Side-chain choices in a minibinder against a hemolysin-type calcium-binding region

The starting design is a 78-residue minibinder that lays two helices against a bacterial hemolysin-type calcium-binding region.

Starting design: SEEIKREVKREAEEIIAEFKRRMARQEEIFEERVLETIENPGEGPEADFELAVFVFEIQVNKITRRFKEDMLRALRKL

Target: MQHVLTNVDAEYFGSANGTEFQLDNVSYFTNQHAGLHGGAGIDTLKLTGAGQTLDVSKLLNVGGHDKITSIEVIDITGVGNNTLKLSMRDVLELGHENVFRNDGHTQLMVNGNAGDRVELSGMSGLAIGKGQWTNQGLISLNGQAYMVYENAALHVELLVQSSISTQLV

Backbone model:
Amino acid sequence: MQHVLTNVDAEYFGSANGTEFQLDNVSYFTNQHAGLHGGAGIDTLKLTGAGQTLDVSKLLNVGGHDKITSIEVIDITGVGNNTLKLSMRDVLELGHENVFRNDGHTQLMVNGNAGDRVELSGMSGLAIGKGQWTNQGLISLNGQAYMVYENAALHVELLVQSSISTQLV
Amino acid sequence: SEEIKREVKREAEEIIAEFKRRMARQEEIFEERVLETIENPGEGPEADFELAVFVFEIQVNKITRRFKEDMLRALRKL
């Protein structure tokens, strides 16, 4: 199911069978009551507008409210070159265990095209080596190649489509 | 109406059951991490334990927020 969102100060809820929220402008999230909630199934947030930058850290636990929940796929394949900013804490808070791989890790998936970019940050304040991402190489999921970024100590991983340029920051 | 009330009750029961399942899973993971820290302490068992607590707290807070949001959404139908 697909929901094409308008930039209004409202929440949107998915169905039980995988929902794709199509968003043409990330400014939607600046609305006071913005929220996208996937519910059951594998749900996608897709950026369809040109040259979008989404910083997930600005969407979680905002005044005790998450502006995105139960979204397992972030899709930046939209028009132009898009950027997604994610921290390790973001993946822990947004992701879900064993969604794509049965390895006991909290998982989130990012789809994108050549020219798209992921800025991936770790977690500070932990013991040396405990807050960093490691690149575990490529895997195939549903006929597509994904680079796996993992933190074994936190049981967390990000699956990034191989077309995307990932910068560890 | 009674039909709406029955529907909301069924939905609430599912939300509560999912909350319980997710909490039980996190308690299980936490126990496993604590026991592993004791069995294989490595260089820093205290730091490993603190990391296990840190992850548990993040996940419990996430589960609780989502339970509250889901329940409020269901209750608004009354």

Helix 2 supplies most of the interface. Its L51, F54, V55 and I58 cover a largely nonpolar target surface including L92, M123, L126 and L154, while its K62 hydrogen-bonds to the target backbone. From helix 1, R25 pairs with target E97 and R33 rests on target H155. Every structure and outcome here is a computer prediction, and no binding has been measured.

Each round mutates the template, the best design so far. Mutations always refer to the binder.

1. Q: What do R33Y and Q59L do? A: Predicted affinity is lower, so the template stays. Y33 hydrogen-bonds to target H155 but gives up arginine's bond to the backbone of target A153. L59 cannot make glutamine's bond to the backbone of target L92, and the binder shifts. Either lost bond could matter.

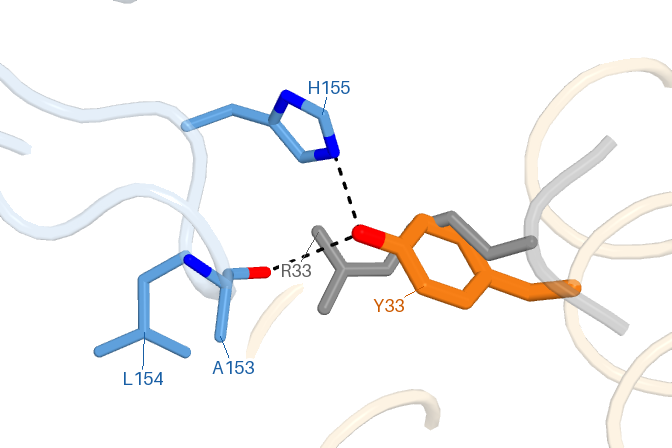
R33Y is shown with the old side chain gray, the new one orange and target A153, L154 and H155 blue. Each close-up shows one of several predicted models, with close polar atoms joined by dashes; the text counts only contacts that most of the models share.

2. Q: How do F54L and R66E fare? A: Predicted affinity is about the same, and neither is kept. The smaller L54 only grazes target M123, where phenylalanine packs. E66 trades arginine's contacts with target T69 and E93 for hydrogen bonds to target S70 and H96. Gains and losses may cancel.

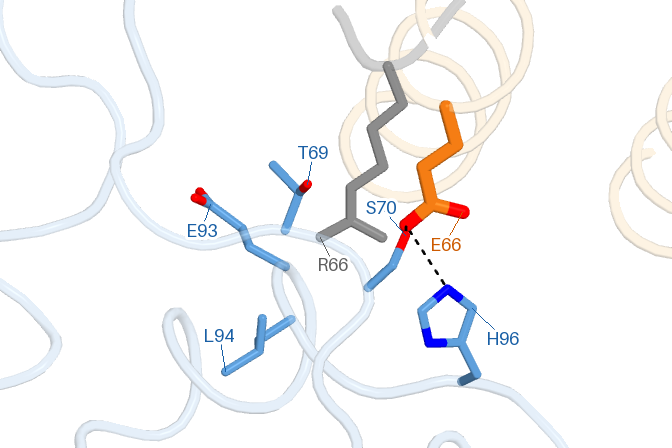
R66E appears with target T69, S70, E93 and H96.

3. Q: What follows from K62H and R65K? A: The pair lowers predicted affinity and is dropped. H62 bonds to the target backbone at E93 and G95 instead of L92 and G95. K65 keeps the salt bridge to target D66 but not to target E93, perhaps because lysine's small tip spans two acids less readily than arginine's.

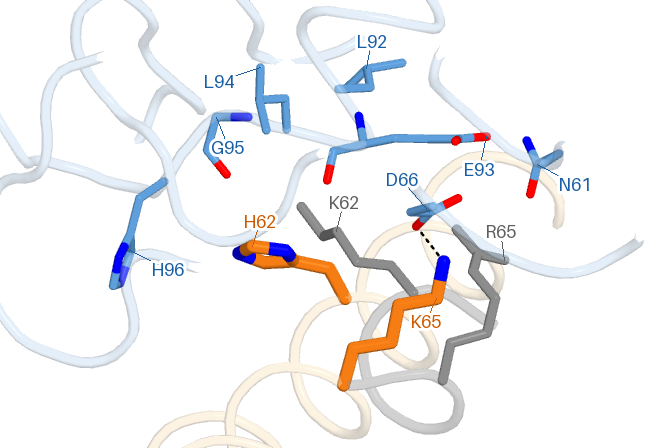
K62H and R65K are drawn with target D66, L92, E93 and G95.

4. Q: What happens with R66E and R73Y? A: Predicted affinity is higher, and this becomes the template. E66 leaves target T69 and E93 to rest against and hydrogen-bond with target H96. Y73 lies on target F13, as arginine does. Pairing aromatic rings may help, though the gain cannot be assigned to either mutation alone.

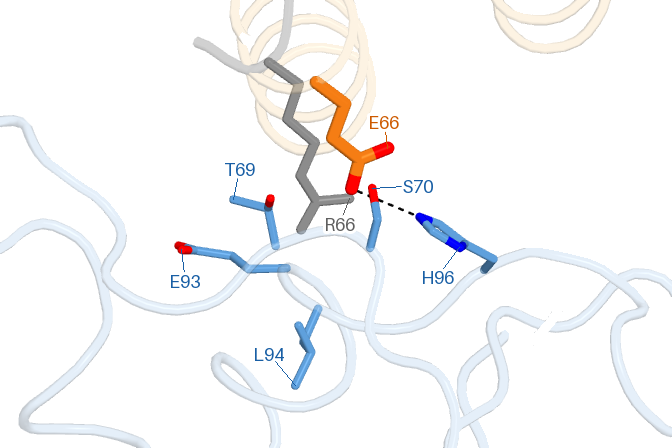
R66E is seen beside target T69, E93 and H96.

5. Q: How do Q59S and R65H compare with the template? A: They give lower predicted affinity and are set aside. Serine seems too short to keep glutamine's hydrogen bond, which in this template goes to target T106. Histidine, usually uncharged, replaces the salt bridge to target D66 with a hydrogen bond.

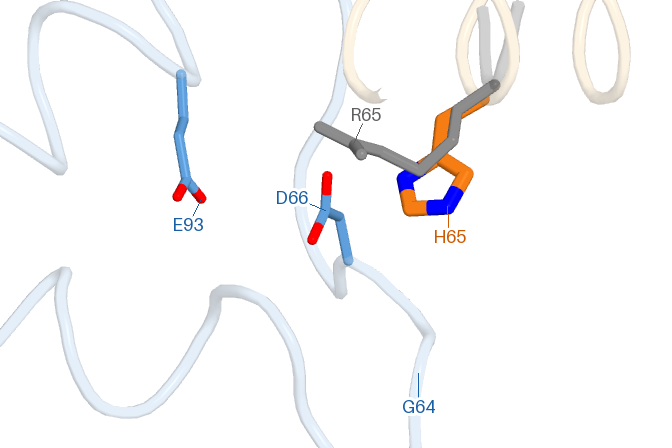
R65H is shown with target G64, D66 and E93.

6. Q: What is the effect of F54W and K62D? A: Predicted affinity is far lower, and the template stands. The binder cannot be placed reliably, so its new contacts are unknown. Aspartate cannot donate lysine's hydrogen bonds to the backbone of target L92 and G95, and tryptophan may crowd phenylalanine's site on target M123 and L154.

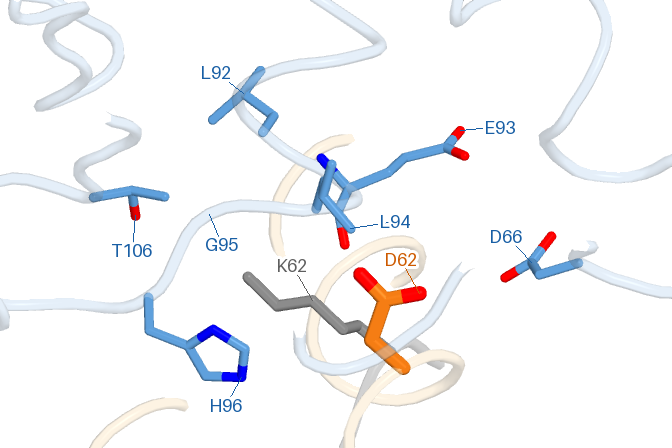
K62D appears with target L92, E93, G95 and H96.

7. Q: What comes of L51Y and R76Q? A: This variant is discarded, with far lower predicted affinity. L51 sits on target A153 and L154, whereas Y51 keeps only the latter, and binder I58 loses its packing on target L92. Q76 gives up only glancing contacts with target E11 and F13, so the bulky tyrosine is the likelier cause.

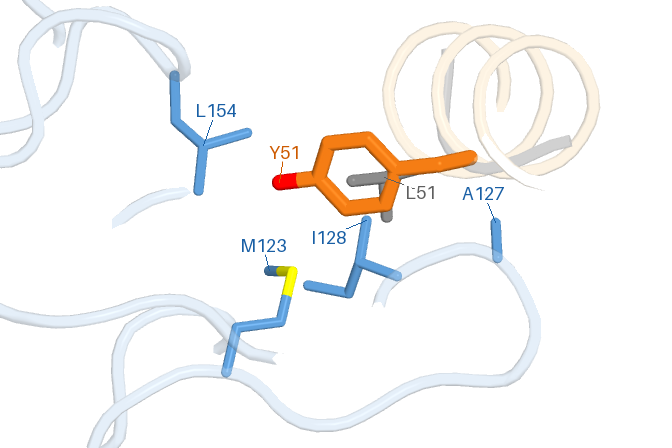
L51Y is shown near target M123, A127 and L154, with the old binder laid onto the new pose.

8. Q: What do K62H and R76F do together? A: They leave predicted affinity far lower, and neither is retained. H62 swaps lysine's bonds to the backbone of target L92 and G95 for a backbone bond at target E93. F76 finds no lasting partner. As in round 3, histidine seems a poor substitute for a long, charged donor.

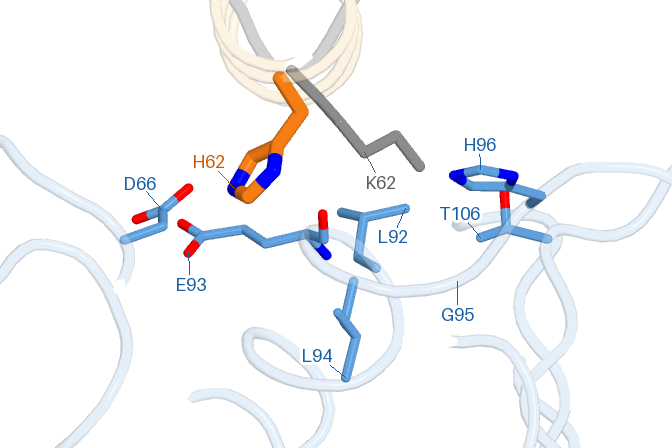
K62H is drawn with target L92, E93, G95 and H96.

9. Q: How does the design respond to I29R and K62L? A: Predicted affinity is far lower, so the template holds. R29 turns a faint contact with target E97 into a salt bridge and also reaches target G104 and H155. However, L62 merely brushes target G95, and the binder moves. Losing lysine's backbone bonds probably outweighs the additions.

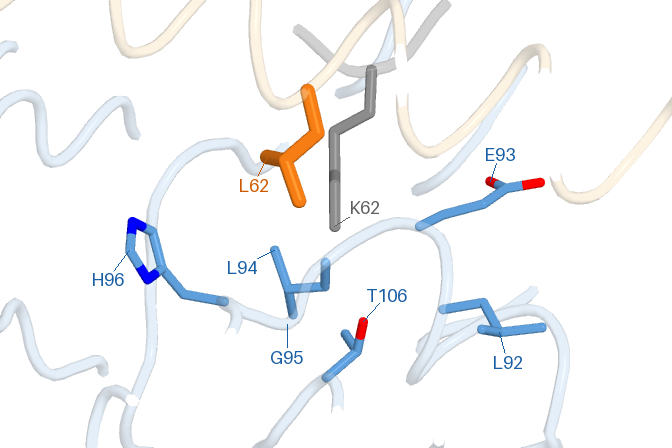
K62L is seen with target L92, G95 and H96.

10. Q: What results from R33M and F54L? A: Higher predicted affinity makes this the new template. M33 exchanges hydrogen bonds to target A153 and H155 for nonpolar packing on target L154, while L54 touches target M123 only lightly. The binder resettles, bringing its R21 to target E97 and its I29 onto target H155. The benefit may come from this overall fit.

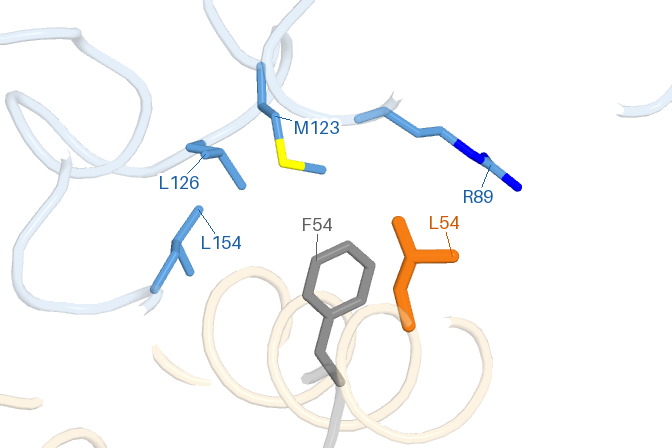
F54L appears with target R89, M123, L126 and L154.

11. Q: How do A47H and Q59V fare? A: Predicted affinity is lower, and both are dropped. H47 reaches target A127, whereas alanine only skims target G125. Valine forfeits the hydrogen bond to target T106 and is also less suited to a helix, which may cost more than histidine adds.

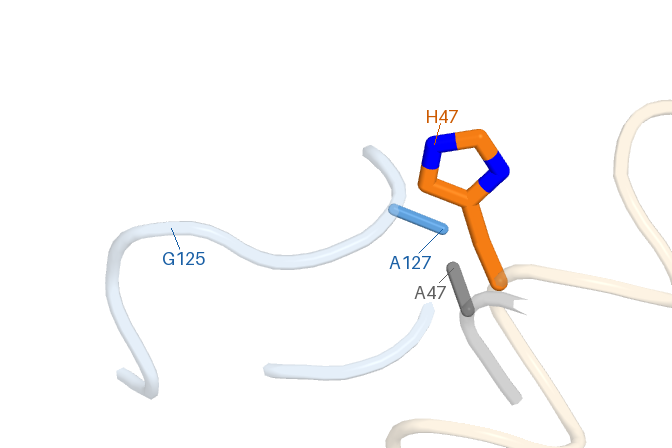
A47H is shown beside target G125 and A127.

12. Q: What happens with E32S and E66N? A: The result is lower predicted affinity, leaving the template unchanged. S32 loses the hydrogen bond to target H155, and N66 scarcely reaches target S70 and H96, both bonded by glutamate. The longer, acidic side chains seem better matched to these histidines.

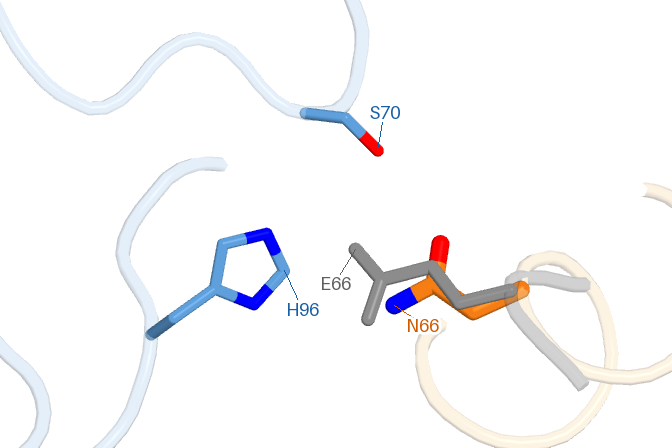
E66N is drawn with target S70 and H96.

13. Q: What follows from I29S and I58Y? A: Predicted affinity is far lower, and neither is kept. No dependable arrangement of the complex emerges. In the template, I29 lies on target H155 and I58 nestles among target R89, L92 and E93, so serine may remove packing while tyrosine overfills a snug site.

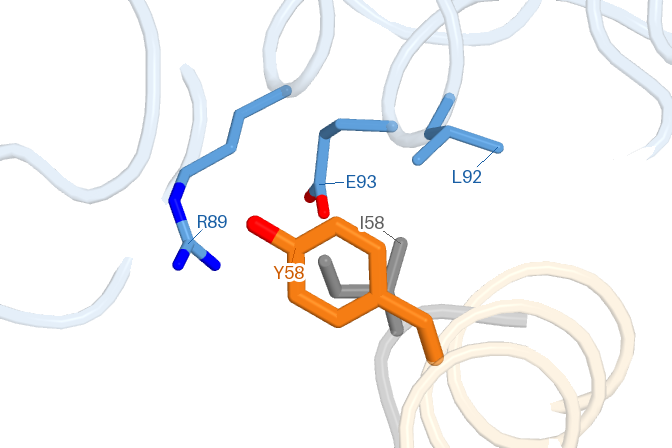
I58Y appears with target R89, L92 and E93.

14. Q: What is the effect of D48K and Q59M? A: Predicted affinity hardly changes, and the template stays. K48 loses the salt bridge to target K130. M59 trades the bond to target T106 for packing on target L92, which binder V55 now also contacts. Added nonpolar contact may offset the polar losses.

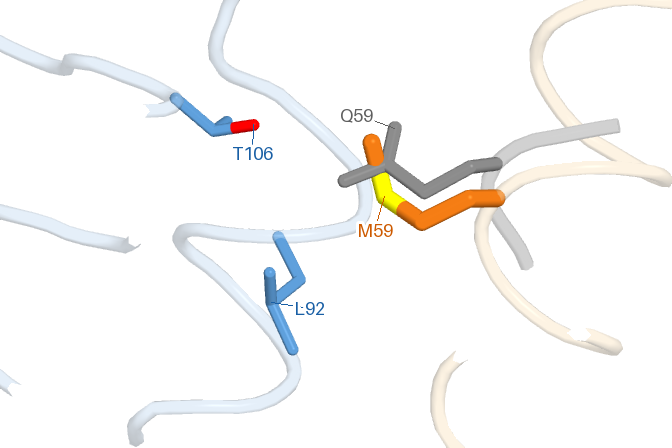
Q59M is seen with target L92 and T106.

15. Q: What comes of R25A and K62R? A: The pair leaves predicted affinity roughly level and is not adopted. A25 loses arginine's contacts with target E97 and G104. R62 preserves the backbone bonds to target L92 and G95 and, along with binder R22, pairs with target E97, plausibly compensating.

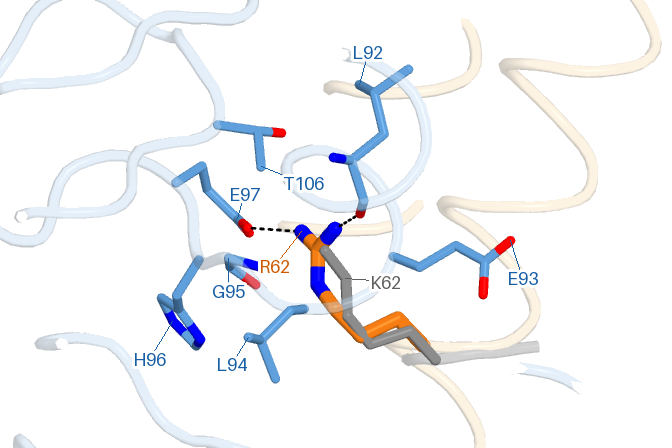
K62R is shown with target L92, G95 and E97.

16. Q: What do E36D and G44N do? A: Predicted affinity is higher, and both enter the template. Neither original residue has a steady target partner. D36 just grazes target K130, and N44, in the binder's loop, makes no lasting contact. Binder L51 gains packing on target K130, but the contacts do not clearly explain the improvement.

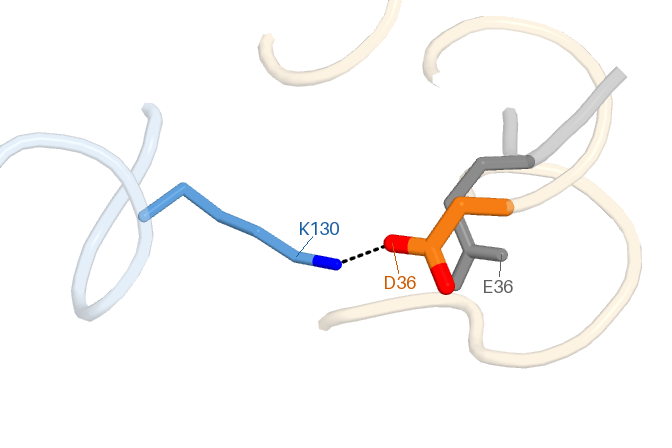
E36D is drawn near target K130.

17. Q: How do L51D and E66L compare with the template? A: They give far lower predicted affinity and are discarded. L51 fits among target M123, A127, K130 and L154, while D51 packs only against target L126. A charge probably suits this greasy patch poorly. L66 still rests on target H96 but cannot hydrogen-bond to it.

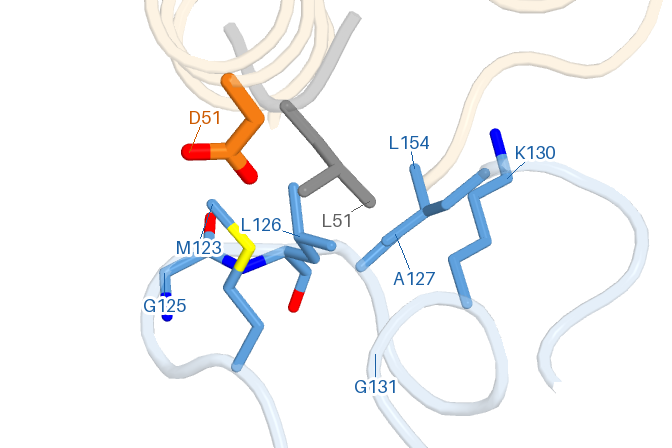
L51D appears with target M123, L126, A127, K130 and L154.

18. Q: What results from R25S and M33V? A: Predicted affinity is lower, so the template stands. S25 hydrogen-bonds to target E97 but loses the salt bridge there and the bond to the backbone of target G104. V33 hardly reaches target L154, where methionine packs. Both replacements may be too short.

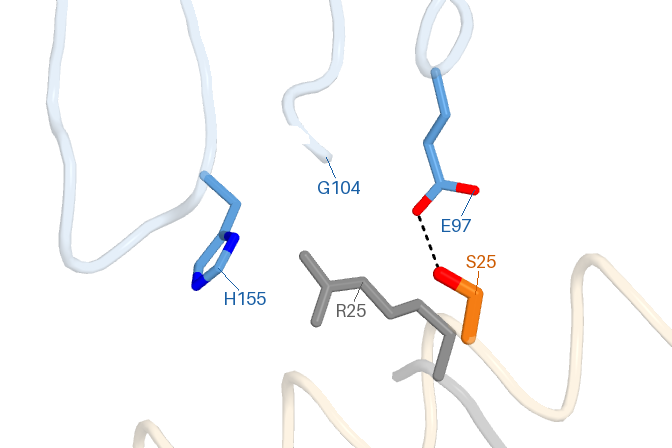
R25S is shown with target E97, G104 and H155.

The best design is the template from round 16, carrying R33M, E36D, G44N, F54L, R66E and R73Y. Its predicted affinity is far higher than the starting design's, and its interface is modelled with confidence.

Final design: SEEIKREVKREAEEIIAEFKRRMARQEEIFEEMVLDTIENPGENPEADFELAVLVFEIQVNKITREFKEDMLYALRKL

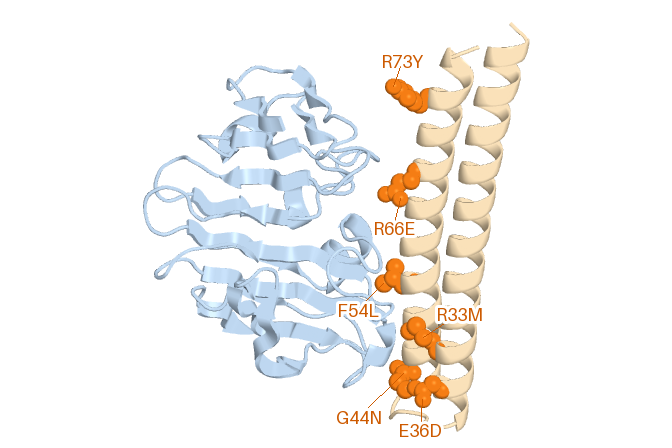
The final complex shows the target in pale blue, the binder in pale orange and the mutated side chains as orange spheres.

The predictions favor a core of medium-sized nonpolar side chains: binder L51, L54 and V55 over target M123 and L154, and binder I58 against target L92. Beside it, binder position 62 wants a long, positive donor, lysine or arginine, for the backbone of target L92 and G95.

Around this core, they favor binder R65 at target D66, binder E66 and E32 at target H96 and H155 respectively, and positive charge near target E97. Binder I29 and M33 extend the packing to target H155 and L154. Binder position 59 appears to need reach, from glutamine or methionine.

The predictions argue against tyrosine or aspartate at binder position 51, tyrosine at 58, and histidine, leucine or aspartate at 62. They also discourage shortening the binder's polar side chains at the interface without replacing their contacts. Because the mutations come in pairs, each single-position preference remains an inference.